Student: The target is a bacterial cupin domain protein: MKHLITAALLAALPALAHAGTQQIDLDALPGKTVHDTATLKPLALTEDGKPLSVLLEVPANAVVPAHATKSGLRMLTVVDGTLYWGDGDKIDAGAETVYPQGSILMVRPGEMHWLAAREGALRLQLVVMPDDAPTPGVAKQLN

The starting design is an 84-residue minibinder: DDEDYFSPGFIARFTFEELLAIMKPSLTEEEQEIMRRAAENLEYLFEQMEANAGDPNMRSQLRILANYLARRNGETYEELMALR

Computed backbone of the complex, before any changes:
């Protein structure tokens, strides 16, 4: 009995062998519906549970209606798909800018915008940051 | 509220099991069990927060759990910690 317990404890020890870099399985992440159509999945949280980075998944042909964020700059990366983006409070497909996979946008708080997945499903990563966090090269492009 | 993805209150929309799934990549199985027990027993939560104060990862994860529990009950983190 004593030897079996000891052996079982030792055999359980090293489940911590991470082999370095790990790919995150994005499909396995828990998410919540936002804007009635998109799924938002937290990627990173601050110590007090505030989301720091999120994944936003928009189904093919879905439109996320016009909205604005409350605080903080959001760096938005098009991870997969093609982003149709509009500035303003009224959706106008003719006024949309098309951002391909790999594009990076900076989204200011308080500015109304909408987005759509008009060429298949869309996957975006967003990171929130303070107004003074962008490097000088990025900040100069934001005016 | 649905539009404020980066608010402190957004994470409280997740169930505990969903929150744990968010945290799992940084936790061992033993640490996950600590989180489950702490979610059910505030005295145990406070004991684990003190016991793990020197472990940056577990300190952060236990603080996230405490904030989550407070927000789920309509309380602030400070109000929850005042129960210690």
């Amino acid at each position: 009995m004593k030897h079996l317990i000891t052996a079982a404890l030792l055999a359980a020890l090293p489940a911590l062998a991470h082999a370095g870099t790990q790919q995150i399985d994005l499909d396995a992440l828990p998410g919540k519906t936002v804007h009635d159509t998109a799924t938002l999945k937290p990627l990173a949280l601050t110590e007090d549970g505030k989301p720091l980075s999120v994944l936003l998944e928009v189904p093919a042909n879905a439109v996320v209606p016009a909205h604005a964020t409350k605080s903080g700059l959001r760096m938005l990366t098009v991870v997969d798909g093609t982003l149709y983006w509009g500035d303003g409070d009224k959706i106008d497909a003719g006024a949309e800018t098309v951002y391909p996979q790999g594009s990076i946008l900076m989204v200011r708080p308080g500015e109304m915008h909408w987005l759509a997945a008009r060429e298949g499903a869309l996957r975006l990563q967003l990171v929130v940051m303070p107004d003074d966090a962008p490097t000088p090269g990025v900040a100069k492009q934001l005016n | 509220d649905d539009e404020d993805y980066f608010s402190p209150g957004f994470i409280a929309r997740f169930t505990f099991e969903e929150l744990l799934a968010i945290m799992k990549p940084s936790l061992t199985e033993e640490e996950q069990e600590i989180m489950r027990r702490a979610a059910e027993n505030l005295e145990y939560l406070f004991e684990q927060m003190e016991a793990n104060a020197g472990d940056p990862n577990m300190r952060s994860q236990l603080r996230i759990l405490a904030n989550y529990l407070a927000r789920r009950n309509g309380e602030t983190y400070e109000e929850l910690m005042a129960l210690r």

Where do they meet?

Tutor: Largely along target loops. Binder Phe6 sits against target Val54, Arg74 and Val128, while binder Phe10, Ile11, Phe14 and Ile22 cover a mostly nonpolar stretch including Pro30, Val34, Leu40, Pro42 and Leu45. The binder's fifth helix meets target Glu47 and Asp48. Every structure and binding outcome here comes from computation, not measurement.

Student: True or false: changing binder tyrosine 5 to serine and isoleucine 11 to aspartate boosts affinity.

Tutor: False; predicted affinity falls sharply. Tyr5 originally touches target Val34, His35 and Leu40, and Ile11 rests on Pro42 and Leu45. The mutant has no reliable placement. A charge beside those nonpolar residues may be costly, but neither substitution is tested alone.

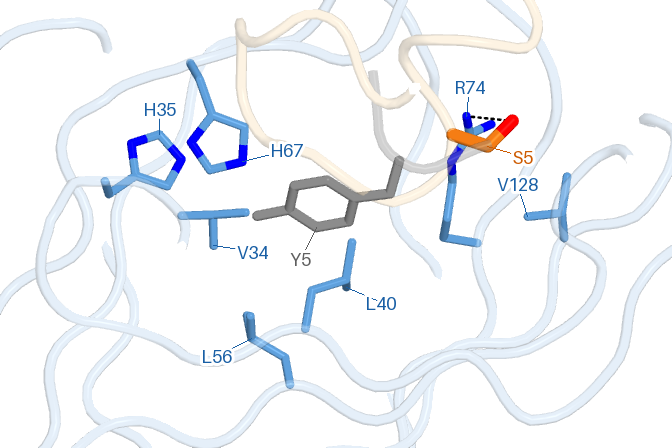
Tyrosine 5 to serine near target Val34, His35 and Leu40, with the old side chain gray, the new one orange and target residues blue. Only one of the repeated predictions is pictured each time, with dashes for its possible hydrogen bonds; the text follows the consensus of the predictions, so the two can differ.

Student: Does binding survive glutamate 3 to aspartate, phenylalanine 14 to lysine and serine 60 to alanine?

Tutor: No, it is predicted to weaken greatly, leaving no dependable arrangement. Phe14 lies against target Pro30, Gly31, Lys32 and Pro42. Lysine would trade that broad ring for a positive charge near Lys32, a plausible mismatch.

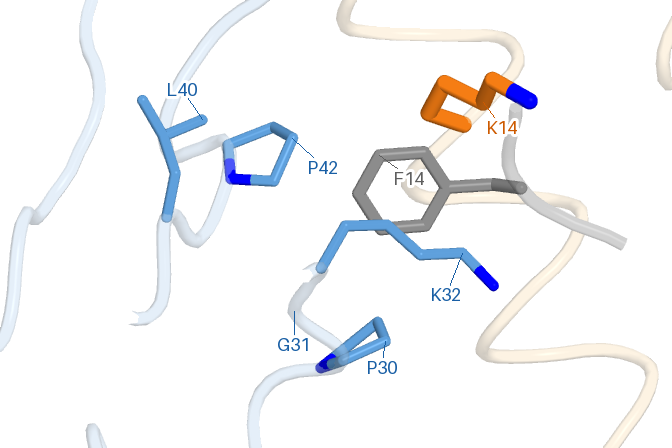
Phenylalanine 14 to lysine near target Pro30, Lys32 and Pro42.

Student: How do phenylalanine 14 to leucine, leucine 19 to phenylalanine and isoleucine 22 to methionine change affinity?

Tutor: They probably lower it greatly. In the parent sequence, the best design so far, Ile22 shares target Pro30 and Pro42 with Phe14, and Leu19 grazes Leu45. The new contacts are uncertain, but all three replacements are hydrophobic, suggesting that shape matters too.

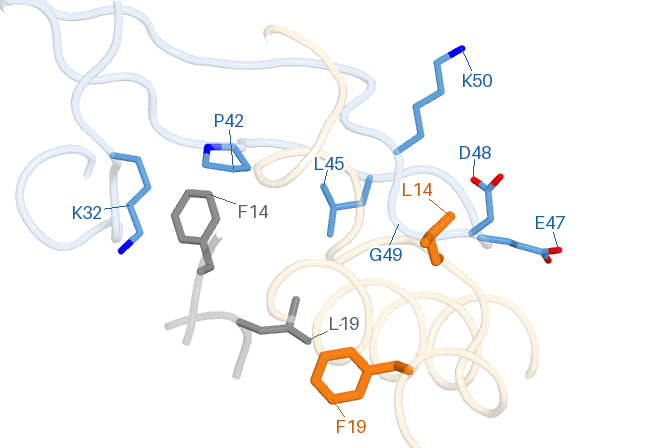
Phenylalanine 14 to leucine and leucine 19 to phenylalanine near target Lys32, Pro42 and Leu45.

Student: Tell me whether phenylalanine 14 to isoleucine, asparagine 67 to methionine and arginine 71 to methionine improve affinity.

Tutor: No, computed affinity drops steeply, with no convincing complex. Branched isoleucine may fit poorly where the flat ring lies. However, Asn67, a polar neighbour of target Asp48, also changes, as does Arg71, which has no lasting target contact.

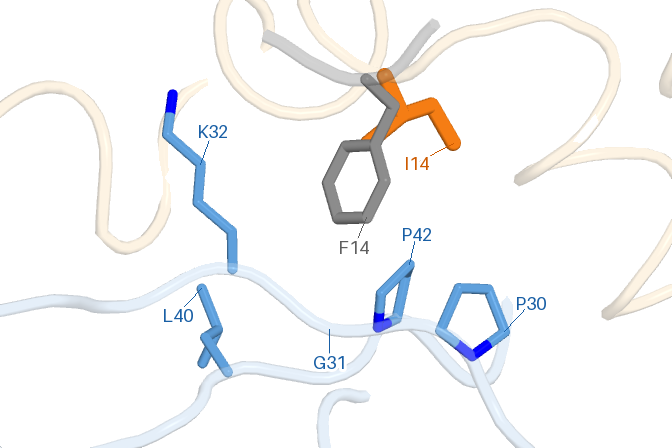
Phenylalanine 14 to isoleucine near target Pro30, Gly31 and Pro42.

Student: True or false: phenylalanine 10 to tyrosine, glutamate 18 to serine and serine 60 to histidine strengthen binding.

Tutor: False; modelled binding is far weaker and its geometry unresolved. Tyrosine adds a hydroxyl where Phe10 meets the greasy target residues Val34 and Leu40, and serine cannot keep Glu18's salt bridge to target Lys32. Any of the three substitutions could contribute.

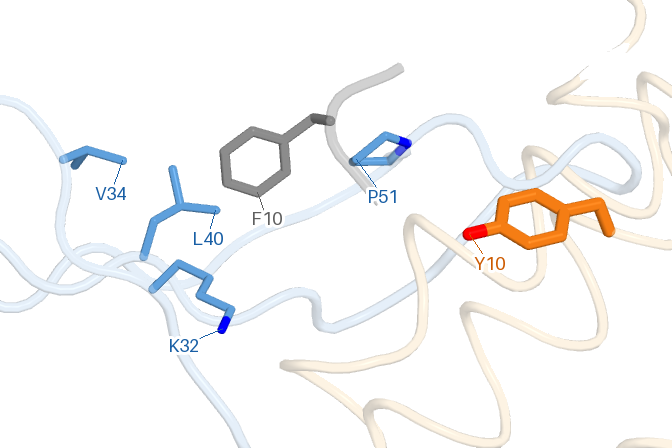
Phenylalanine 10 to tyrosine near target Val34 and Leu40.

Student: Does binding stay intact with aspartate 2 to threonine, phenylalanine 6 to tyrosine and glutamate 18 to arginine?

Tutor: No, a large loss is predicted, with no trustworthy fit. Phe6 nestles among target residues including Val54, Leu126 and Val128, where burying a hydroxyl may be costly. Arg18 could also repel target Lys32.

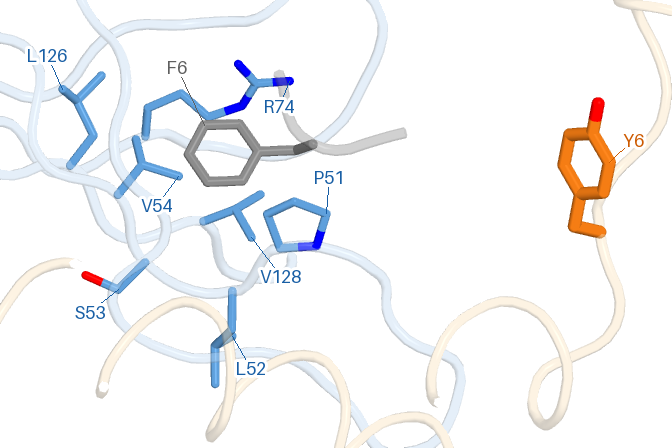
Phenylalanine 6 to tyrosine near target Val54, Arg74, Leu126 and Val128.

Student: What do proline 8 to alanine and arginine 13 to threonine do to affinity?

Tutor: They are predicted to raise it greatly, and this mutant becomes the parent sequence. Thr13 keeps the backbone hydrogen bond to target Lys32 but loses arginine's bond to Thr33. Ala8 brushes target Asp48 and Gly49 as well as Lys50. Nearby, binder Phe10 gains target Lys32 and Ile11 gains Pro51, though Tyr5 loses its hydrogen bond to His35. Both substitutions lie in the first helix, so together they may seat it better.

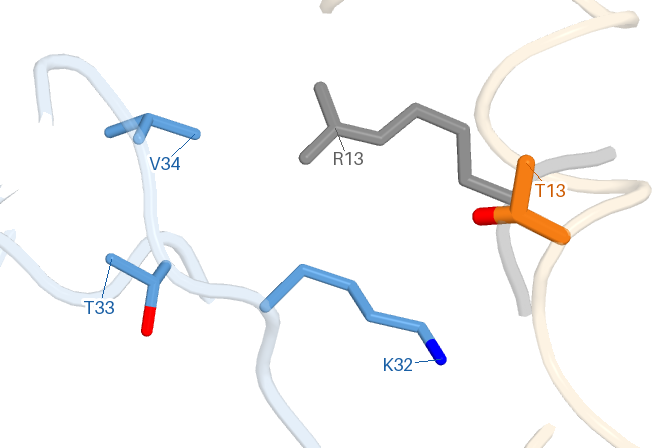
Arginine 13 to threonine near target Lys32, Thr33 and Val34.

Student: Do serine 7 to glutamate and serine 60 to glutamate improve on that parent sequence?

Tutor: No, expected affinity plunges, and the binder's position is unclear. Ser60 hydrogen-bonds to target Glu47 in the parent sequence, so glutamate would probably set like charges together. Ser7 only skims target Gly49, Lys50 and Pro51.

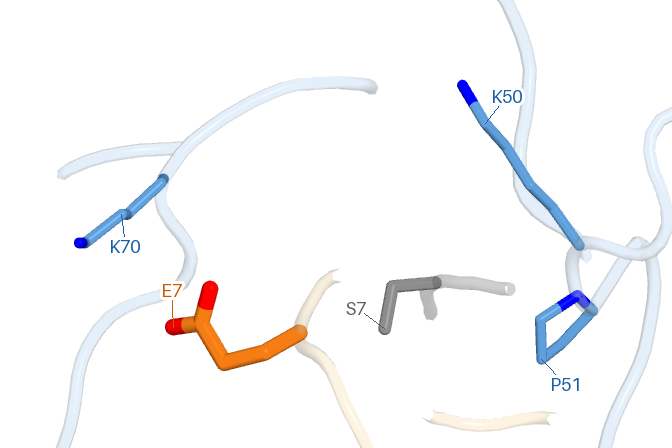
Serine 7 to glutamate near target Lys50, Pro51 and Lys70.

Student: True or false: aspartate 1 to lysine, tyrosine 5 to leucine and isoleucine 64 to tyrosine boost affinity.

Tutor: False; predicted affinity is far lower, with no settled interface. Lysine cannot keep Asp1's salt bridge to target Lys70. Tyrosine may also be too bulky where Ile64 meets target Leu45, Thr46 and Glu47.

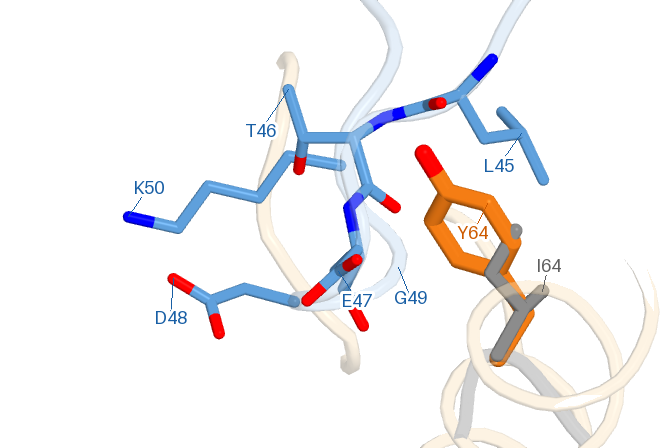
Isoleucine 64 to tyrosine near target Leu45, Thr46 and Glu47.

Student: Does binding survive aspartate 2 to proline and isoleucine 64 to leucine intact?

Tutor: No, modelled binding weakens greatly. Pro2 gives up aspartate's hydrogen bond to target His67 and its contact with Thr69. Leu64 keeps target Leu45 but loses Thr46 and Glu47. Either the lost polar bond or the altered branching could matter.

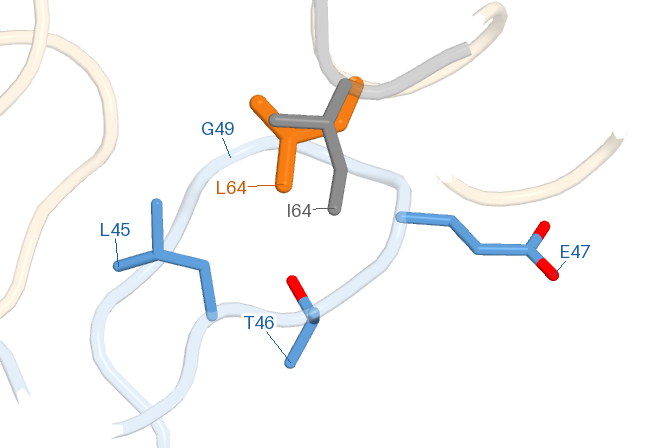
Isoleucine 64 to leucine near target Leu45, Thr46 and Glu47.

Student: How do glutamate 3 to aspartate and serine 26 to alanine change affinity?

Tutor: The prediction is a steep fall. The shorter Asp3 leaves target Lys70 and only grazes His67 and Ala68, while position 26 has no stable target contact either way. Despite gains at binder Asp4 and Tyr5, Ser60 loses target Glu47 and Ile64 loses Thr46, so a loosened fifth helix may be responsible.

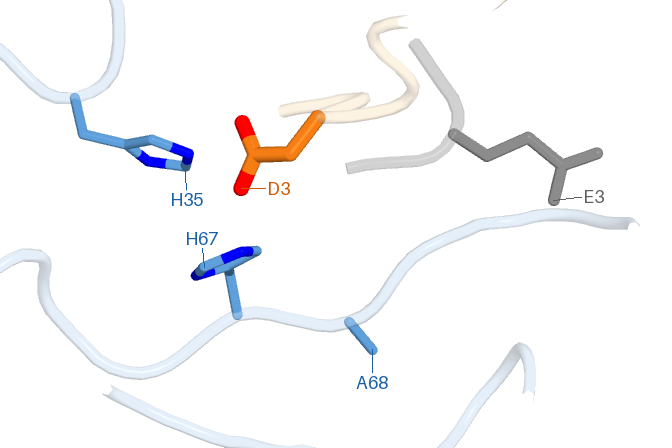
Glutamate 3 to aspartate near target His35, His67 and Ala68.

Student: Tell me whether tyrosine 5 to proline, phenylalanine 6 to glycine and serine 60 to alanine improve affinity.

Tutor: No, computed affinity drops heavily, and no reliable complex emerges. Glycine removes the ring lying against target Pro51, Val54, Arg74 and Val128, and alanine removes the hydroxyl facing target Glu47. Both are plausible costs, and proline's share cannot be separated.

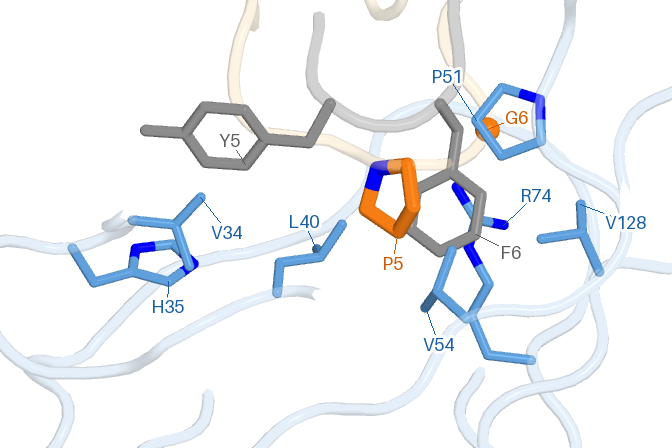
Tyrosine 5 to proline and phenylalanine 6 to glycine near target Val34, Val54 and Arg74.

Student: True or false: glutamate 18 to tryptophan and proline 25 to isoleucine raise affinity.

Tutor: False; it is expected to fall a long way, and the new contacts are uncertain. Glu18 touches target Pro30 and pairs with Lys32, while Pro25 rests on target Ile24. Larger hydrophobic groups may not fit along this second helix.

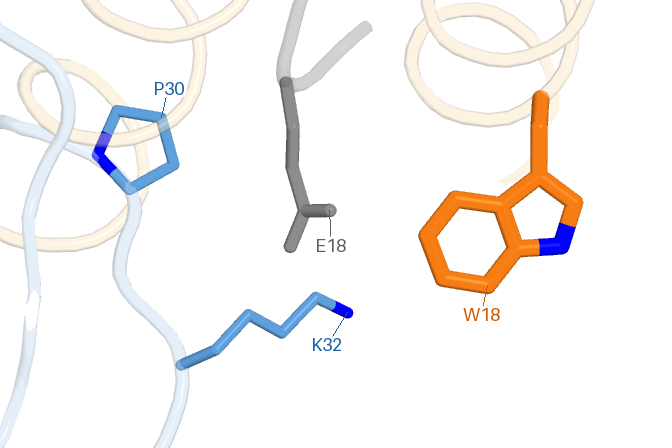
Glutamate 18 to tryptophan near target Pro30 and Lys32.

Student: Does binding withstand glutamate 3 to aspartate, arginine 63 to leucine and isoleucine 64 to tyrosine?

Tutor: No, predicted binding is much weaker, without a clear placement. Arg63 touches target Glu47 and forms a salt bridge with Asp48, which leucine cannot do. Tyr64 may crowd that same loop.

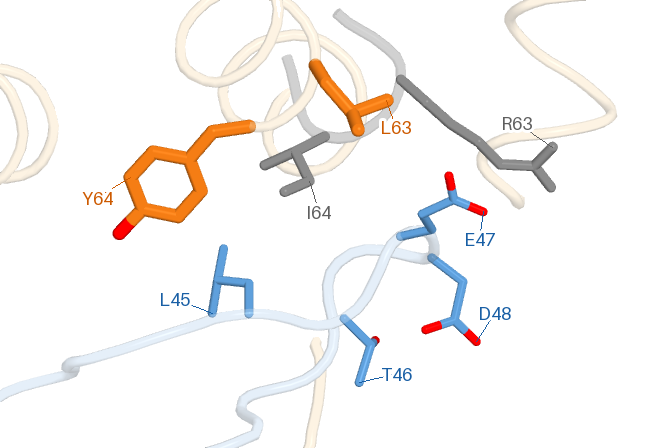
Isoleucine 64 to tyrosine and arginine 63 to leucine near target Leu45, Glu47 and Asp48.

Student: How do aspartate 2 to threonine and glutamate 3 to glutamine affect affinity?

Tutor: They probably lower it sharply. Thr2 touches target Lys70 in place of His67 and Thr69, and Gln3 leaves Lys70 to brush Ala68. Removing negative charges near that lysine may hurt. Again, binder Ser60 loses target Glu47 and Ile64 loses Thr46.

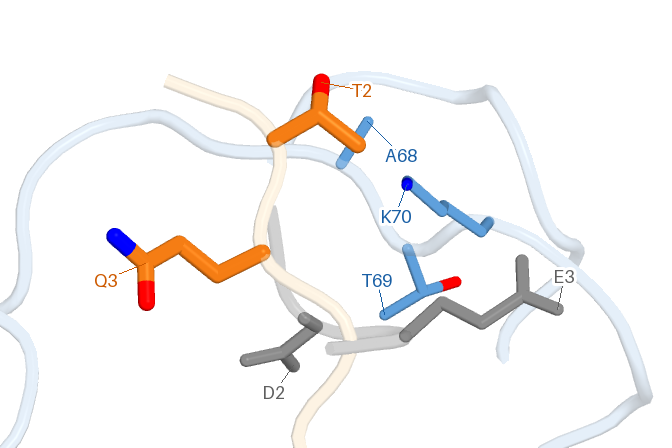
Aspartate 2 to threonine and glutamate 3 to glutamine near target Ala68, Thr69 and Lys70.

Student: Tell me whether tyrosine 5 to proline, alanine 21 to glutamine and glutamine 61 to phenylalanine improve affinity.

Tutor: Yes, predicted affinity improves greatly, and all three enter the parent sequence. Pro5 meets target Leu40 instead of Val34 and His35, while binder Phe10 picks up Val34. Gln21 touches target Pro30 as alanine does, and position 61 still has no persistent target contact. Binder Glu3 loses target Lys70, and Glu18 loses its salt bridge. Nonpolar packing may improve, but the contacts do not clearly explain so large a gain.

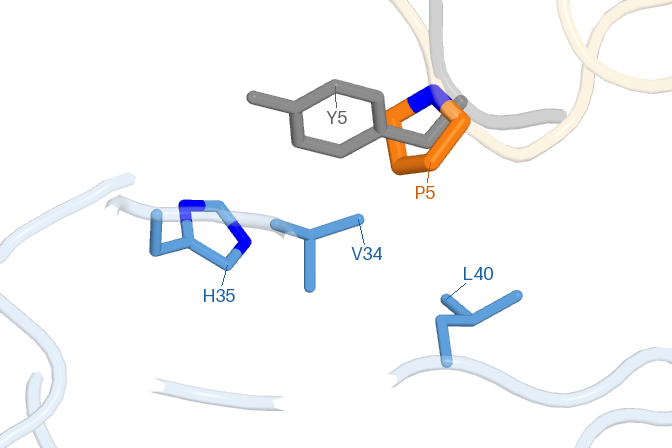
Tyrosine 5 to proline near target Val34, His35 and Leu40.

Student: True or false: serine 7 to tryptophan, alanine 8 to glutamate and phenylalanine 10 to methionine boost affinity.

Tutor: False; modelled affinity falls far below that of the parent sequence. The binder shifts, with Trp7 taking target Val54 and Arg74 from Phe6. Glu8 meets target Lys50, and Met10 keeps Leu40 but trades Lys32 and Val34 for Pro42 and Pro51. The new ring seems to compete with an existing anchor.

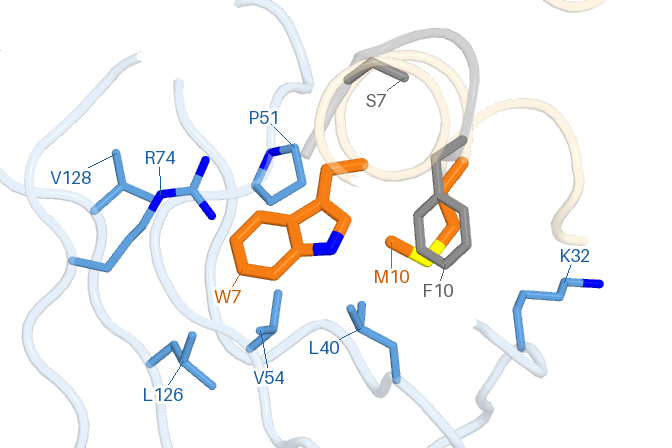
Phenylalanine 10 to methionine and serine 7 to tryptophan near target Leu40, Pro51, Val54 and Arg74.

Student: Which design comes out best overall?

Tutor: The one combining Pro5, Ala8, Thr13, Gln21 and Phe61, predicted to bind far better than the start: DDEDPFSAGFIATFTFEELLQIMKPSLTEEEQEIMRRAAENLEYLFEQMEANAGDPNMRSFLRILANYLARRNGETYEELMALR

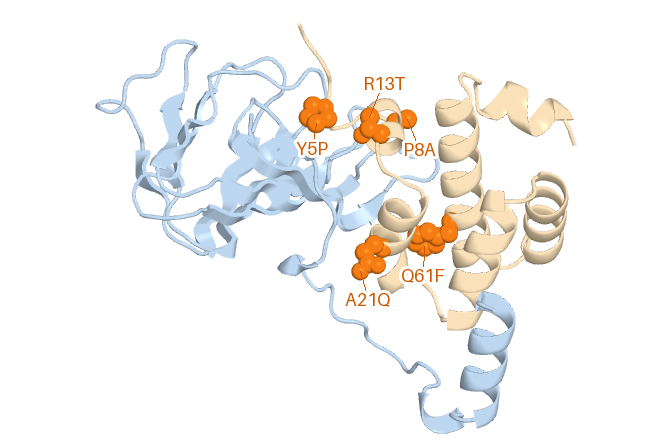
The final complex, with the target pale blue, the binder pale orange and side chains that differ from the start as orange spheres.

Student: What does this target want from a binder?

Tutor: The predictions favor a closely fitted nonpolar core: binder Phe6 on target Val54, Arg74 and Val128, Phe10 on Val34 and Leu40, Ile11 on Pro42, Leu45 and Pro51, and Phe14 and Ile22 on Pro30 and Pro42. Position 13 supplies a backbone hydrogen bond and needs no long side chain. Around target Glu47 and Asp48, they favor small polar Ser60, positive Arg63, branched Ile64 and polar Asn67. They also favor keeping the binder's acidic N-terminus.

They disfavor mutants that replace the core phenylalanines, put charge on the nonpolar patch, face target Glu47 with another acid, or add bulk at binder positions 7 and 64. Because the substitutions come in groups, each single-position preference remains an inference.